# A nanobody against a Caldivirga sterol-binding domain

A tyrosine stands on one of the helices of the sterol-binding domain protein from Caldivirga, offering a binder both a ring to lean on and a hydroxyl to pair with. Leucines, methionines and a valine lie nearby, bordered by polar residues. We follow mutations in a nanobody that covers this patch. All structures and outcomes here are computed, and no experiment supports the rankings.

Target: MDLRYLSMSTSNDPYALIEAKVKEAEKLLSNVKGVKVFQFKGNDYEPFYVMVNNGSLTINKGIHSNPTLTIQVSGDVLAKLLNGQMDPVQAYLSGLIRLSGDLMEAMTLVSLITH

Starting nanobody: QVQLQESGGGLEQPGGSLRLSCATSGVISSIGFVGWYRQAPGKQRELVATFFANGYTRYADFVEGRFTISRDNAKNTVYLQMNGLRPEDTAVYYCHALKFDNERNSSTQYWGQGTQVTVSS

Computed backbone of the complex, before any changes:
Amino acid sequence: MDLRYLSMSTSNDPYALIEAKVKEAEKLLSNVKGVKVFQFKGNDYEPFYVMVNNGSLTINKGIHSNPTLTIQVSGDVLAKLLNGQMDPVQAYLSGLIRLSGDLMEAMTLVSLITH
Amino acid sequence: QVQLQESGGGLEQPGGSLRLSCATSGVISSIGFVGWYRQAPGKQRELVATFFANGYTRYADFVEGRFTISRDNAKNTVYLQMNGLRPEDTAVYYCHALKFDNERNSSTQYWGQGTQVTVSS
């Protein structure tokens, strides 16, 4: 990975945007017990997943073999959500976000990281 | 399956207050997300506030700290306390619930019939 691209495109790169938002929300995730795996997929970016291990998180490129949750969303929609330009509940109801696994937990995570 | 009934709307002066109630026909803590939307004449319906299952709340930017959403599990009721009312808050306010079914990987929306809020100018 070229670090120049990370610093130049943080507002539009789904991985970089998620990394910034999830790390900001780490305090809110500190009460999570055990291991959770949040898989992000879209047609226009390299898939990545966030692992939460007893409140500590890592962000990894690729597809996890057994995610707790999967969030399917395009890079454009994800950027709008993360920048506060789109309501996550409305995006879900419109079919712009597709979820699998524990749907309540998934929508709660999406809502936390999009504020 | 879930029925929602709003109440508490009415006519108020600018700067006044109203408390909207949304009674649910089921156990409210088992309903996923419960919230309030509003629709003014000729406008699209817009989100006002959401109460999440984990206790978090979210508000539209136009609320500007004036409204508070809350939940009473014993009464199966969600409230919207509306303070500092303005003429632009005039709208029909709708209660909305989003219930998830993890086994079917699906969700269902429920809407109330709405309650009118009118703020004089």

Numbering runs sequentially along each chain and follows no antibody scheme. Mutations are always in the nanobody, and each mutant is built on and compared with the working design, the best one so far.

## Around the target's Tyr92 and Met107

F100Y adds a hydroxyl to a CDR3 ring that rests among the target's Tyr92, Leu103, Met104 and Met107. The mutant ranks lower, and Phe100 stays. No reliable pose emerges, but these largely greasy surroundings may lack the space or the partner that a buried hydroxyl needs.

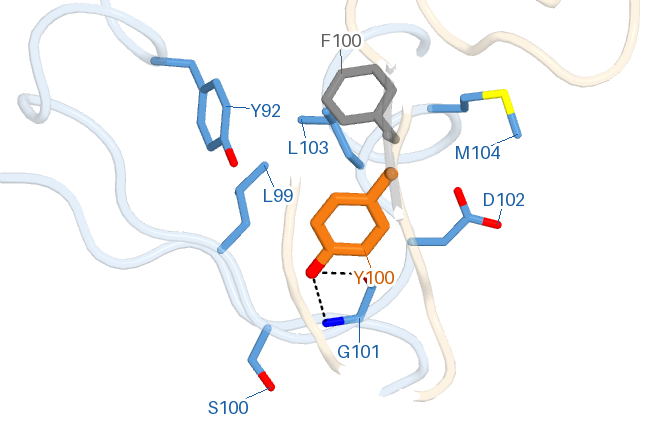
F100Y near the target's Tyr92, Leu103 and Met104, with the old side chain gray, the new one orange and target residues blue. Each close-up shows one of several predicted models, with close polar atoms joined by dashes; the description keeps to bonds found in a majority of the models.

A53I and S107G come together. In CDR2, Ala53 touches the target's Met104, while Ser107 in CDR3 lies against the target's Tyr92 and hydrogen-bonds to it. The pair is predicted to boost binding, and both enter the working design. Ile53 meets the target's Met107, Gly107 bonds to Tyr92 through its backbone, and Phe100 gains the target's Leu99. Glycine may let CDR3 settle closer, though this mutant cannot separate the two mutations.

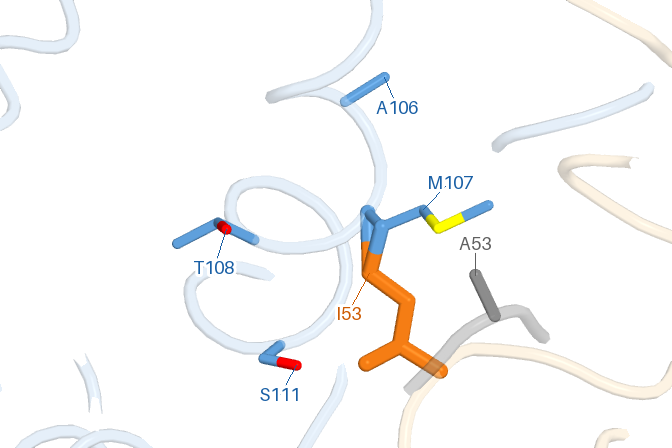
A53I beside the target's Ala106, Met107 and Ser111, with the old binder laid onto the new pose.

## CDR2 near Asp87 and Thr114

Y56S removes a CDR2 ring that now leans on the target's Thr114. The result ranks lower, so Tyr56 is kept. Serine makes no lasting contact, probably because it is too short to reach the target from here.

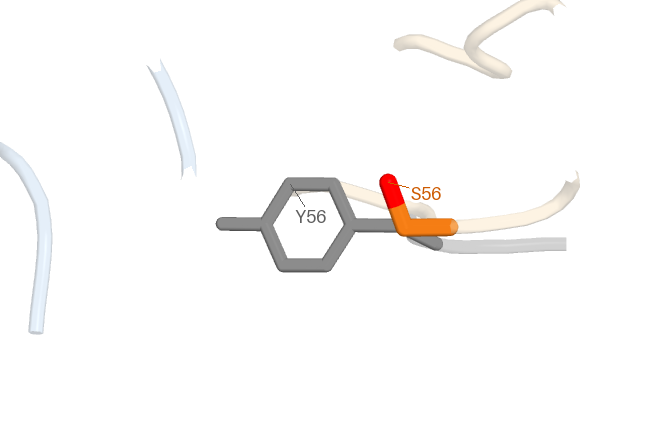
Y56S, with the old binder laid onto the new pose and no target residue close enough to draw.

Next, F52Y is paired with N105T. The Phe52 ring of CDR2 covers the target's Pro88, Val89 and Val110, whereas Asn105 in CDR3 only grazes the stretch from Leu99 to Leu103. The ranking hardly moves, and the working design is unchanged. Tyr52 keeps the ring's contacts, adds Thr114 and hydrogen-bonds to Asp87, while the binder's Asn54 also bonds to Thr114. Thr105 merely brushes Leu103, and the binder's Asn102 stops resting on the target's Asp102 and Leu103. Gains in one loop may cancel losses in the other.

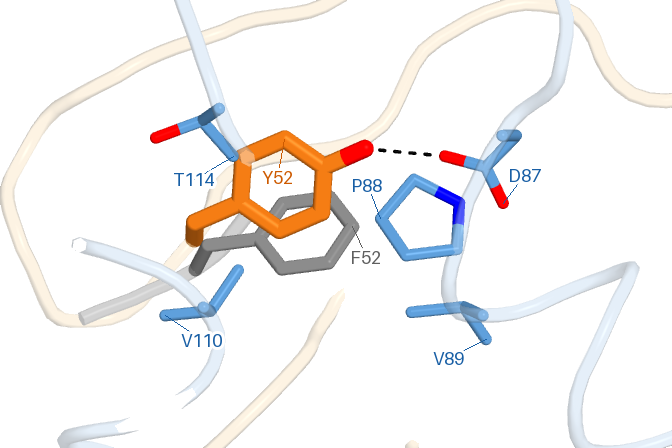
F52Y among the target's Asp87, Pro88, Val89, Val110 and Thr114.

F52Y alone alters the same ring over Pro88, Val89 and Val110. This mutant ranks higher and becomes the working design. The hydroxyl again bonds to the target's Asp87 with the hydrophobic contacts intact, which suggests a ring sitting just where greasy surface meets polar rim. The binder's Asn102 loses only its packing on Leu103. By comparison, N105T appears to have offset the benefit.

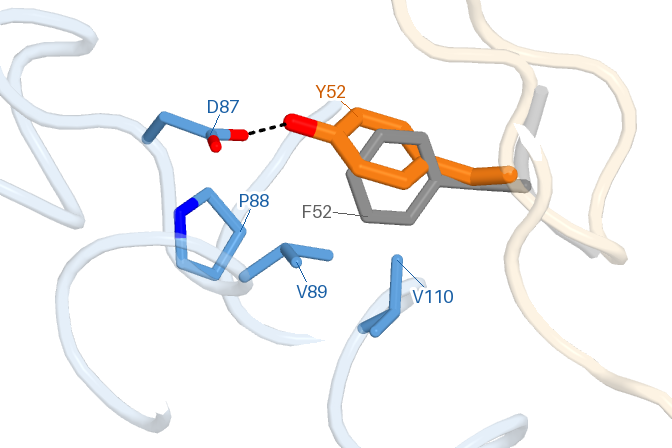
F52Y with the target's Asp87, Pro88, Val89 and Val110.

## The hydrophobic patch and the CDR3 loop

F33M and G107P change a CDR1 ring lying on the target's Val89 and Val110, and the glycine whose backbone bonds to Tyr92. Together they are predicted to diminish binding sharply, and neither is kept. The complex has no dependable pose. Methionine lacks the flat, rigid face of a ring, and proline restricts the backbone and has no amide hydrogen, so either could be responsible.

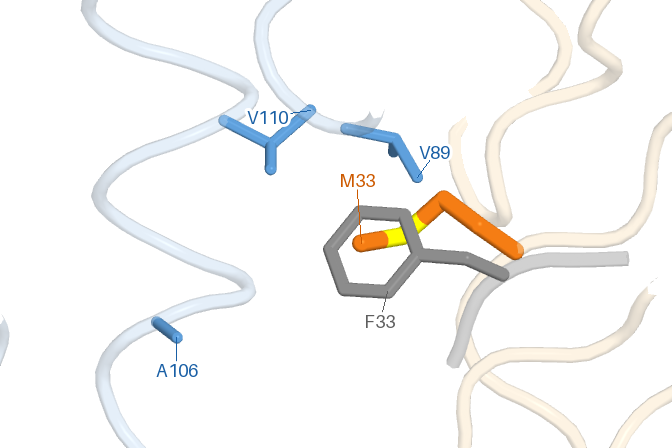
F33M near the target's Val89, Ala106 and Val110.

F100A strips away the ring now nestled among the target's Tyr92, Leu99, Leu103 and Ala106. It ranks far lower and is dropped. The pose shifts, leaving Ala100 on Leu103 and Met104. The binder picks up contacts with Met107, Gln90 and Ser111, but Phe33 leaves Val110 and Ile53 leaves Met107. The ring at 100 seems to position the whole nanobody.

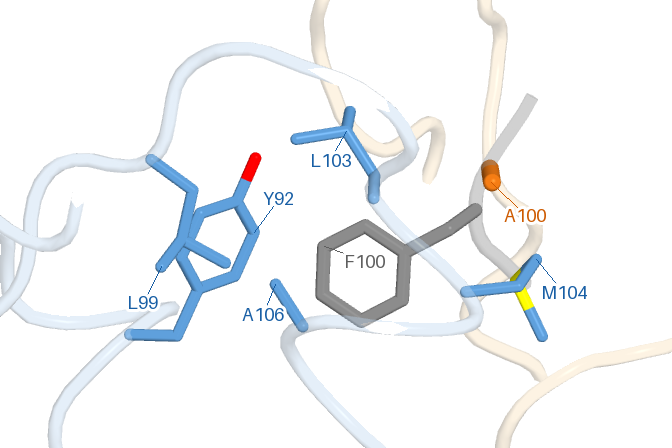
F100A with the target's Tyr92, Leu99, Leu103, Met104 and Ala106.

L98F enlarges a CDR3 side chain seated on the target's Tyr92 and Leu93. Predicted binding falls steeply, so Leu98 remains. No trustworthy pose is found; the rigid ring may be too bulky to fit against this helix.

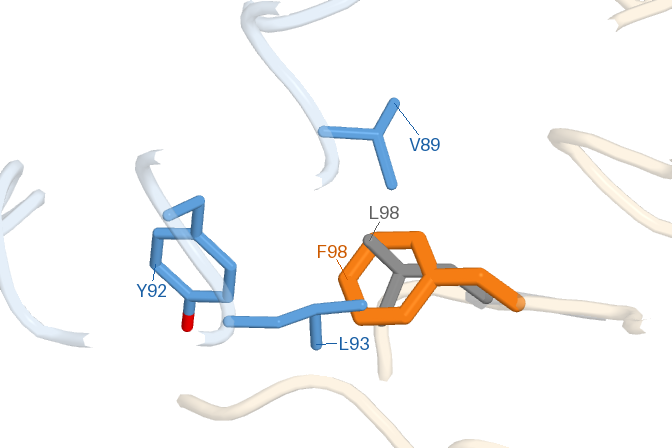
L98F beside the target's Val89, Tyr92 and Leu93.

N105D puts a charge on a residue that only skims the target's Leu103. The mutant ranks lower and is set aside. Asp105 skims Leu103 just the same, but the binder's Asn102 loses its packing on the target's Asp102 and its bond to the Leu103 backbone. Charge repulsion is possible, yet neutral threonine also came with losses at Asn102, so Asn105 may mainly help shape the loop.

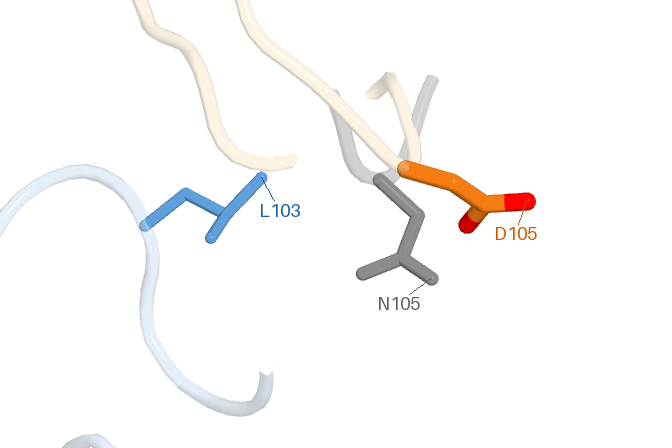
N105D near the target's Leu103.

## Met107 and the surrounding rim

I53A returns alanine to the position where isoleucine rests on the target's Met107. This is predicted to boost binding greatly, and the working design takes it. Alanine still touches Met107, Phe33 now reaches it too, and the binder's Asn54 settles on the target's Val110. The smaller side chain probably lets its neighbours approach. In hindsight, S107G is the likelier source of the earlier paired gain, although position 52 has changed since.

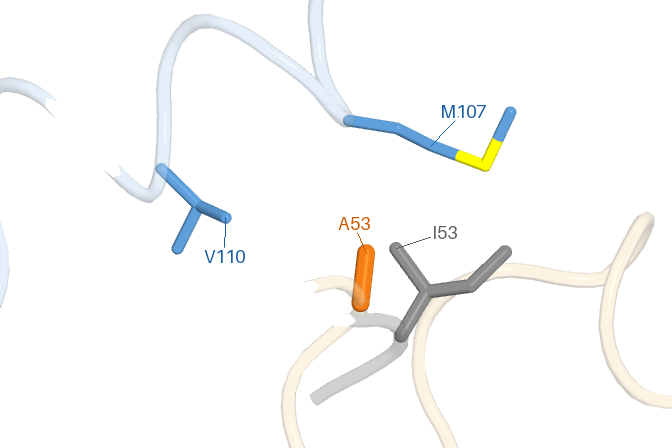
I53A with the target's Met107 and Val110.

S29R and R58E alter two charges. Ser29 in CDR1 has only a glancing contact with the target's Met107, while Arg58 in CDR2 lies against Asp87 and bonds to the Gly84 backbone. The combination ranks lower and goes no further. Arg29 remains marginal, and Glu58 holds no steady contact. An acid plausibly suits neither Asp87 nor a backbone carbonyl, but Arg29 may share the blame.

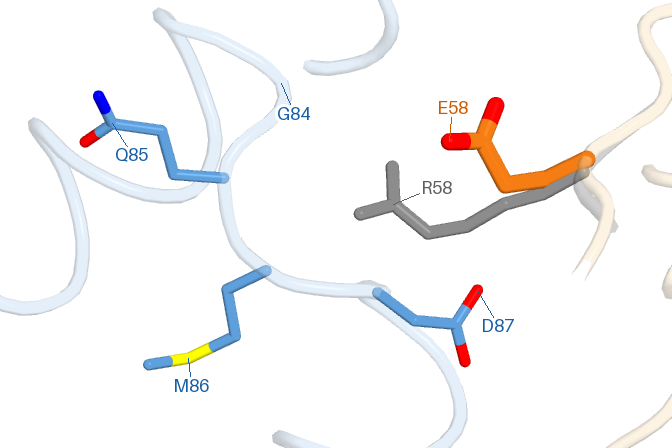
R58E near the target's Gly84, Gln85, Met86 and Asp87.

## CDR3 from Leu93 to Asp102

L98T places a smaller, polar residue where leucine spans the target's Tyr92 and Leu93. The mutant ranks far lower, and leucine is retained. It yields no convincing pose. Threonine presumably covers too little of this hydrophobic surface, so shrinking the side chain serves no better than enlarging it.

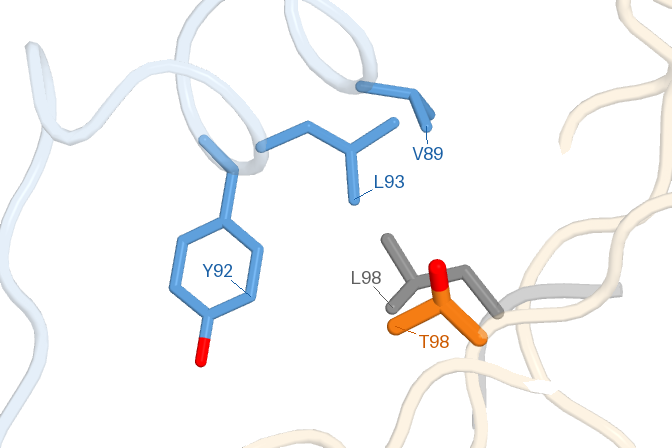
L98T beside the target's Val89, Tyr92 and Leu93.

D101N and N102S change neighbours in CDR3. Asp101 scarcely meets the target's Leu103, but Asn102 lies on the target's Asp102 and hydrogen-bonds to both it and the Leu103 backbone. A large drop in predicted binding follows, and both are discarded. Neither new residue stays in touch with the target. Losing the asparagine's bonds is the simplest explanation, though Asp101 could also support the loop.

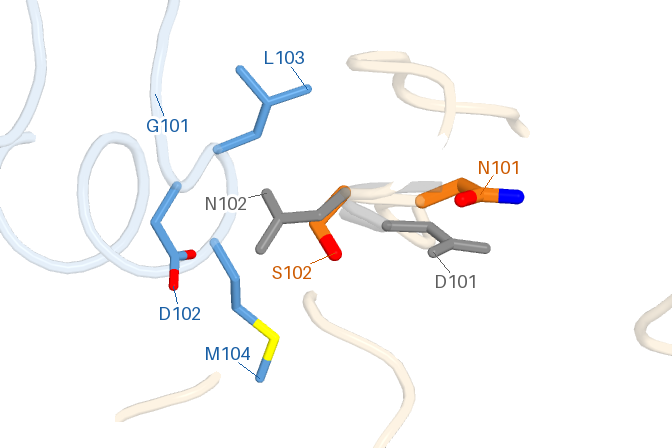
N102S and D101N near the target's Gly101, Asp102, Leu103 and Met104.

L98I keeps the size and greasiness of the leucine on the target's Tyr92 and Leu93 while moving its branch point. It ranks far lower, leaving the working design as it is. Ile98 touches Leu93 but misses Tyr92. Although the binder's Asn102 regains Leu103, Phe33 loses Met107, Tyr52 loses Thr114 and Asn54 loses Val110. With the phenylalanine and threonine results, this suggests that leucine's particular shape seats the binder.

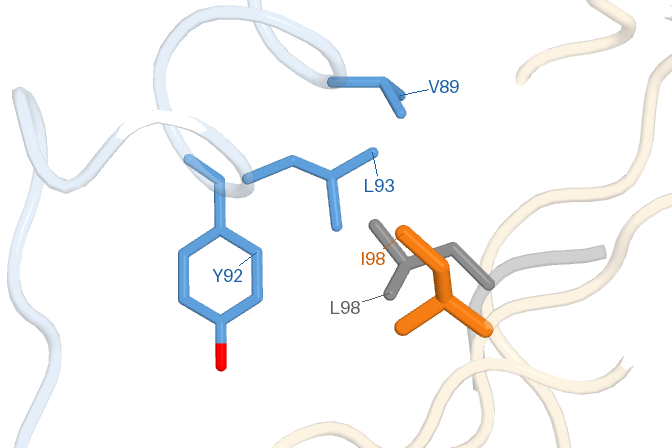
L98I beside the target's Val89, Tyr92 and Leu93.

S106A removes a CDR3 hydroxyl at the fringe of the target's Tyr92 and Leu103. Predicted binding is essentially unchanged, and Ser106 stays. Alanine grazes the same residues, so the hydroxyl seems to contribute little.

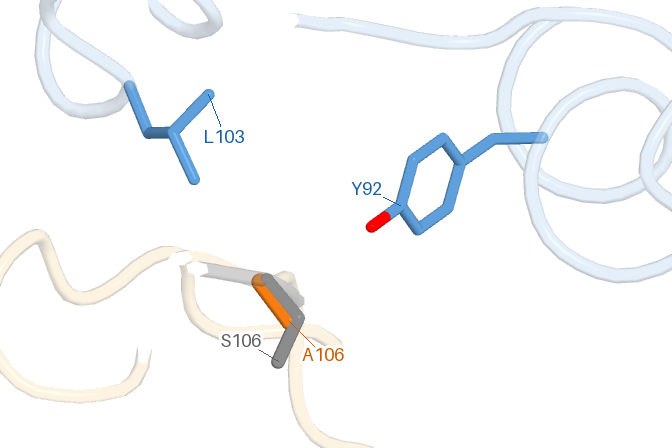
S106A near the target's Tyr92 and Leu103.

## The Asp87 edge and the Leu103 hollow

R58Q substitutes a shorter, neutral side chain for the arginine that lies on the target's Asp87 and bonds to the Gly84 backbone. The mutant ranks far lower and is not adopted. Gln58 only brushes Thr114, and Tyr52 loses Asp87, Pro88 and Val89. New contacts, including a bond from the framework's Tyr37 to Asp87, do not compensate. Since glutamate also loses hold here, arginine's reach and positive charge probably secure this edge.

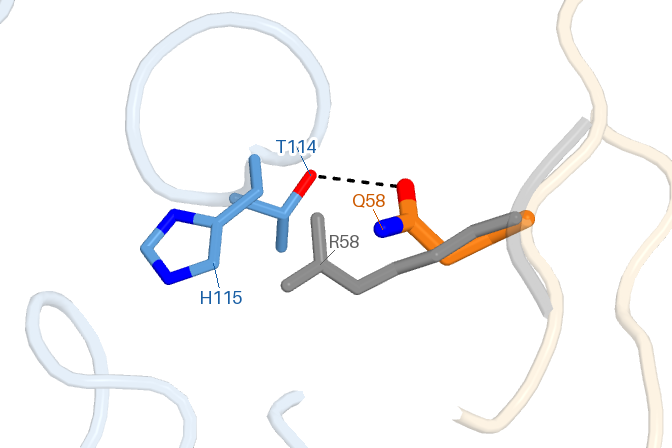
R58Q near the target's Thr114 and His115, with the old binder laid onto the new pose.

F100I offers a branched hydrophobe in place of the ring among the target's Tyr92, Leu99, Leu103 and Ala106. It is predicted to diminish binding severely, so Phe100 is kept. As with alanine, the pose shifts and residue 100 ends up on Leu103 and Met104. Tyr52 trades Val110 and Thr114 for Ser111, and Phe33 loses Val110. The hollow seems to need a flat ring as well as hydrophobicity.

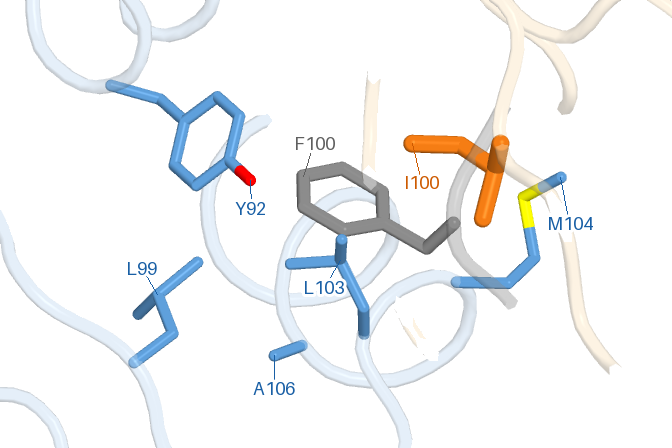
F100I with the target's Tyr92, Leu99, Leu103, Met104 and Ala106.

## What the target wants

The best design is the one produced by I53A. It differs from the start only by F52Y and S107G, ranks far higher, and has a confidently predicted interface.

Final nanobody: QVQLQESGGGLEQPGGSLRLSCATSGVISSIGFVGWYRQAPGKQRELVATFYANGYTRYADFVEGRFTISRDNAKNTVYLQMNGLRPEDTAVYYCHALKFDNERNSGTQYWGQGTQVTVSS

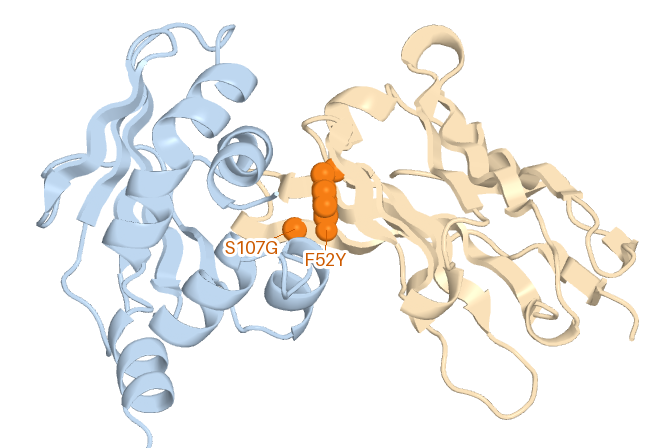
The whole final complex, with the target pale blue, the binder pale orange and side chains that differ from the start as orange spheres.

The predictions favor a closely fitted hydrophobic centre. The binder's Phe100 fills the hollow formed by Tyr92, Leu99, Leu103 and Ala106, and its Leu98 spans Tyr92 and Leu93. Phe33 covers the target's Val89, Met107 and Val110, helped by a small Ala53. Gly107 bonds to Tyr92 through its backbone, though neither it nor Phe33 is tested alone.

At the rim, they favor polar groups that reach a partner. The binder's Tyr52 bonds to Asp87 while covering Pro88, Val89 and Val110, and Arg58 holds the Gly84 backbone beside Asp87. Its Asn102 engages the target's Asp102 and Leu103 backbone, apparently supported by Asn105. Tyr56 reaches out to the target's Leu28 and His115 in the final pose.

The changes to avoid, by these predictions, are a hydroxyl or a missing ring at binder position 100, altered size or branching at 98, bulk at 53, a short side chain at 56, an acid at 105, and loss of the arginine at 58.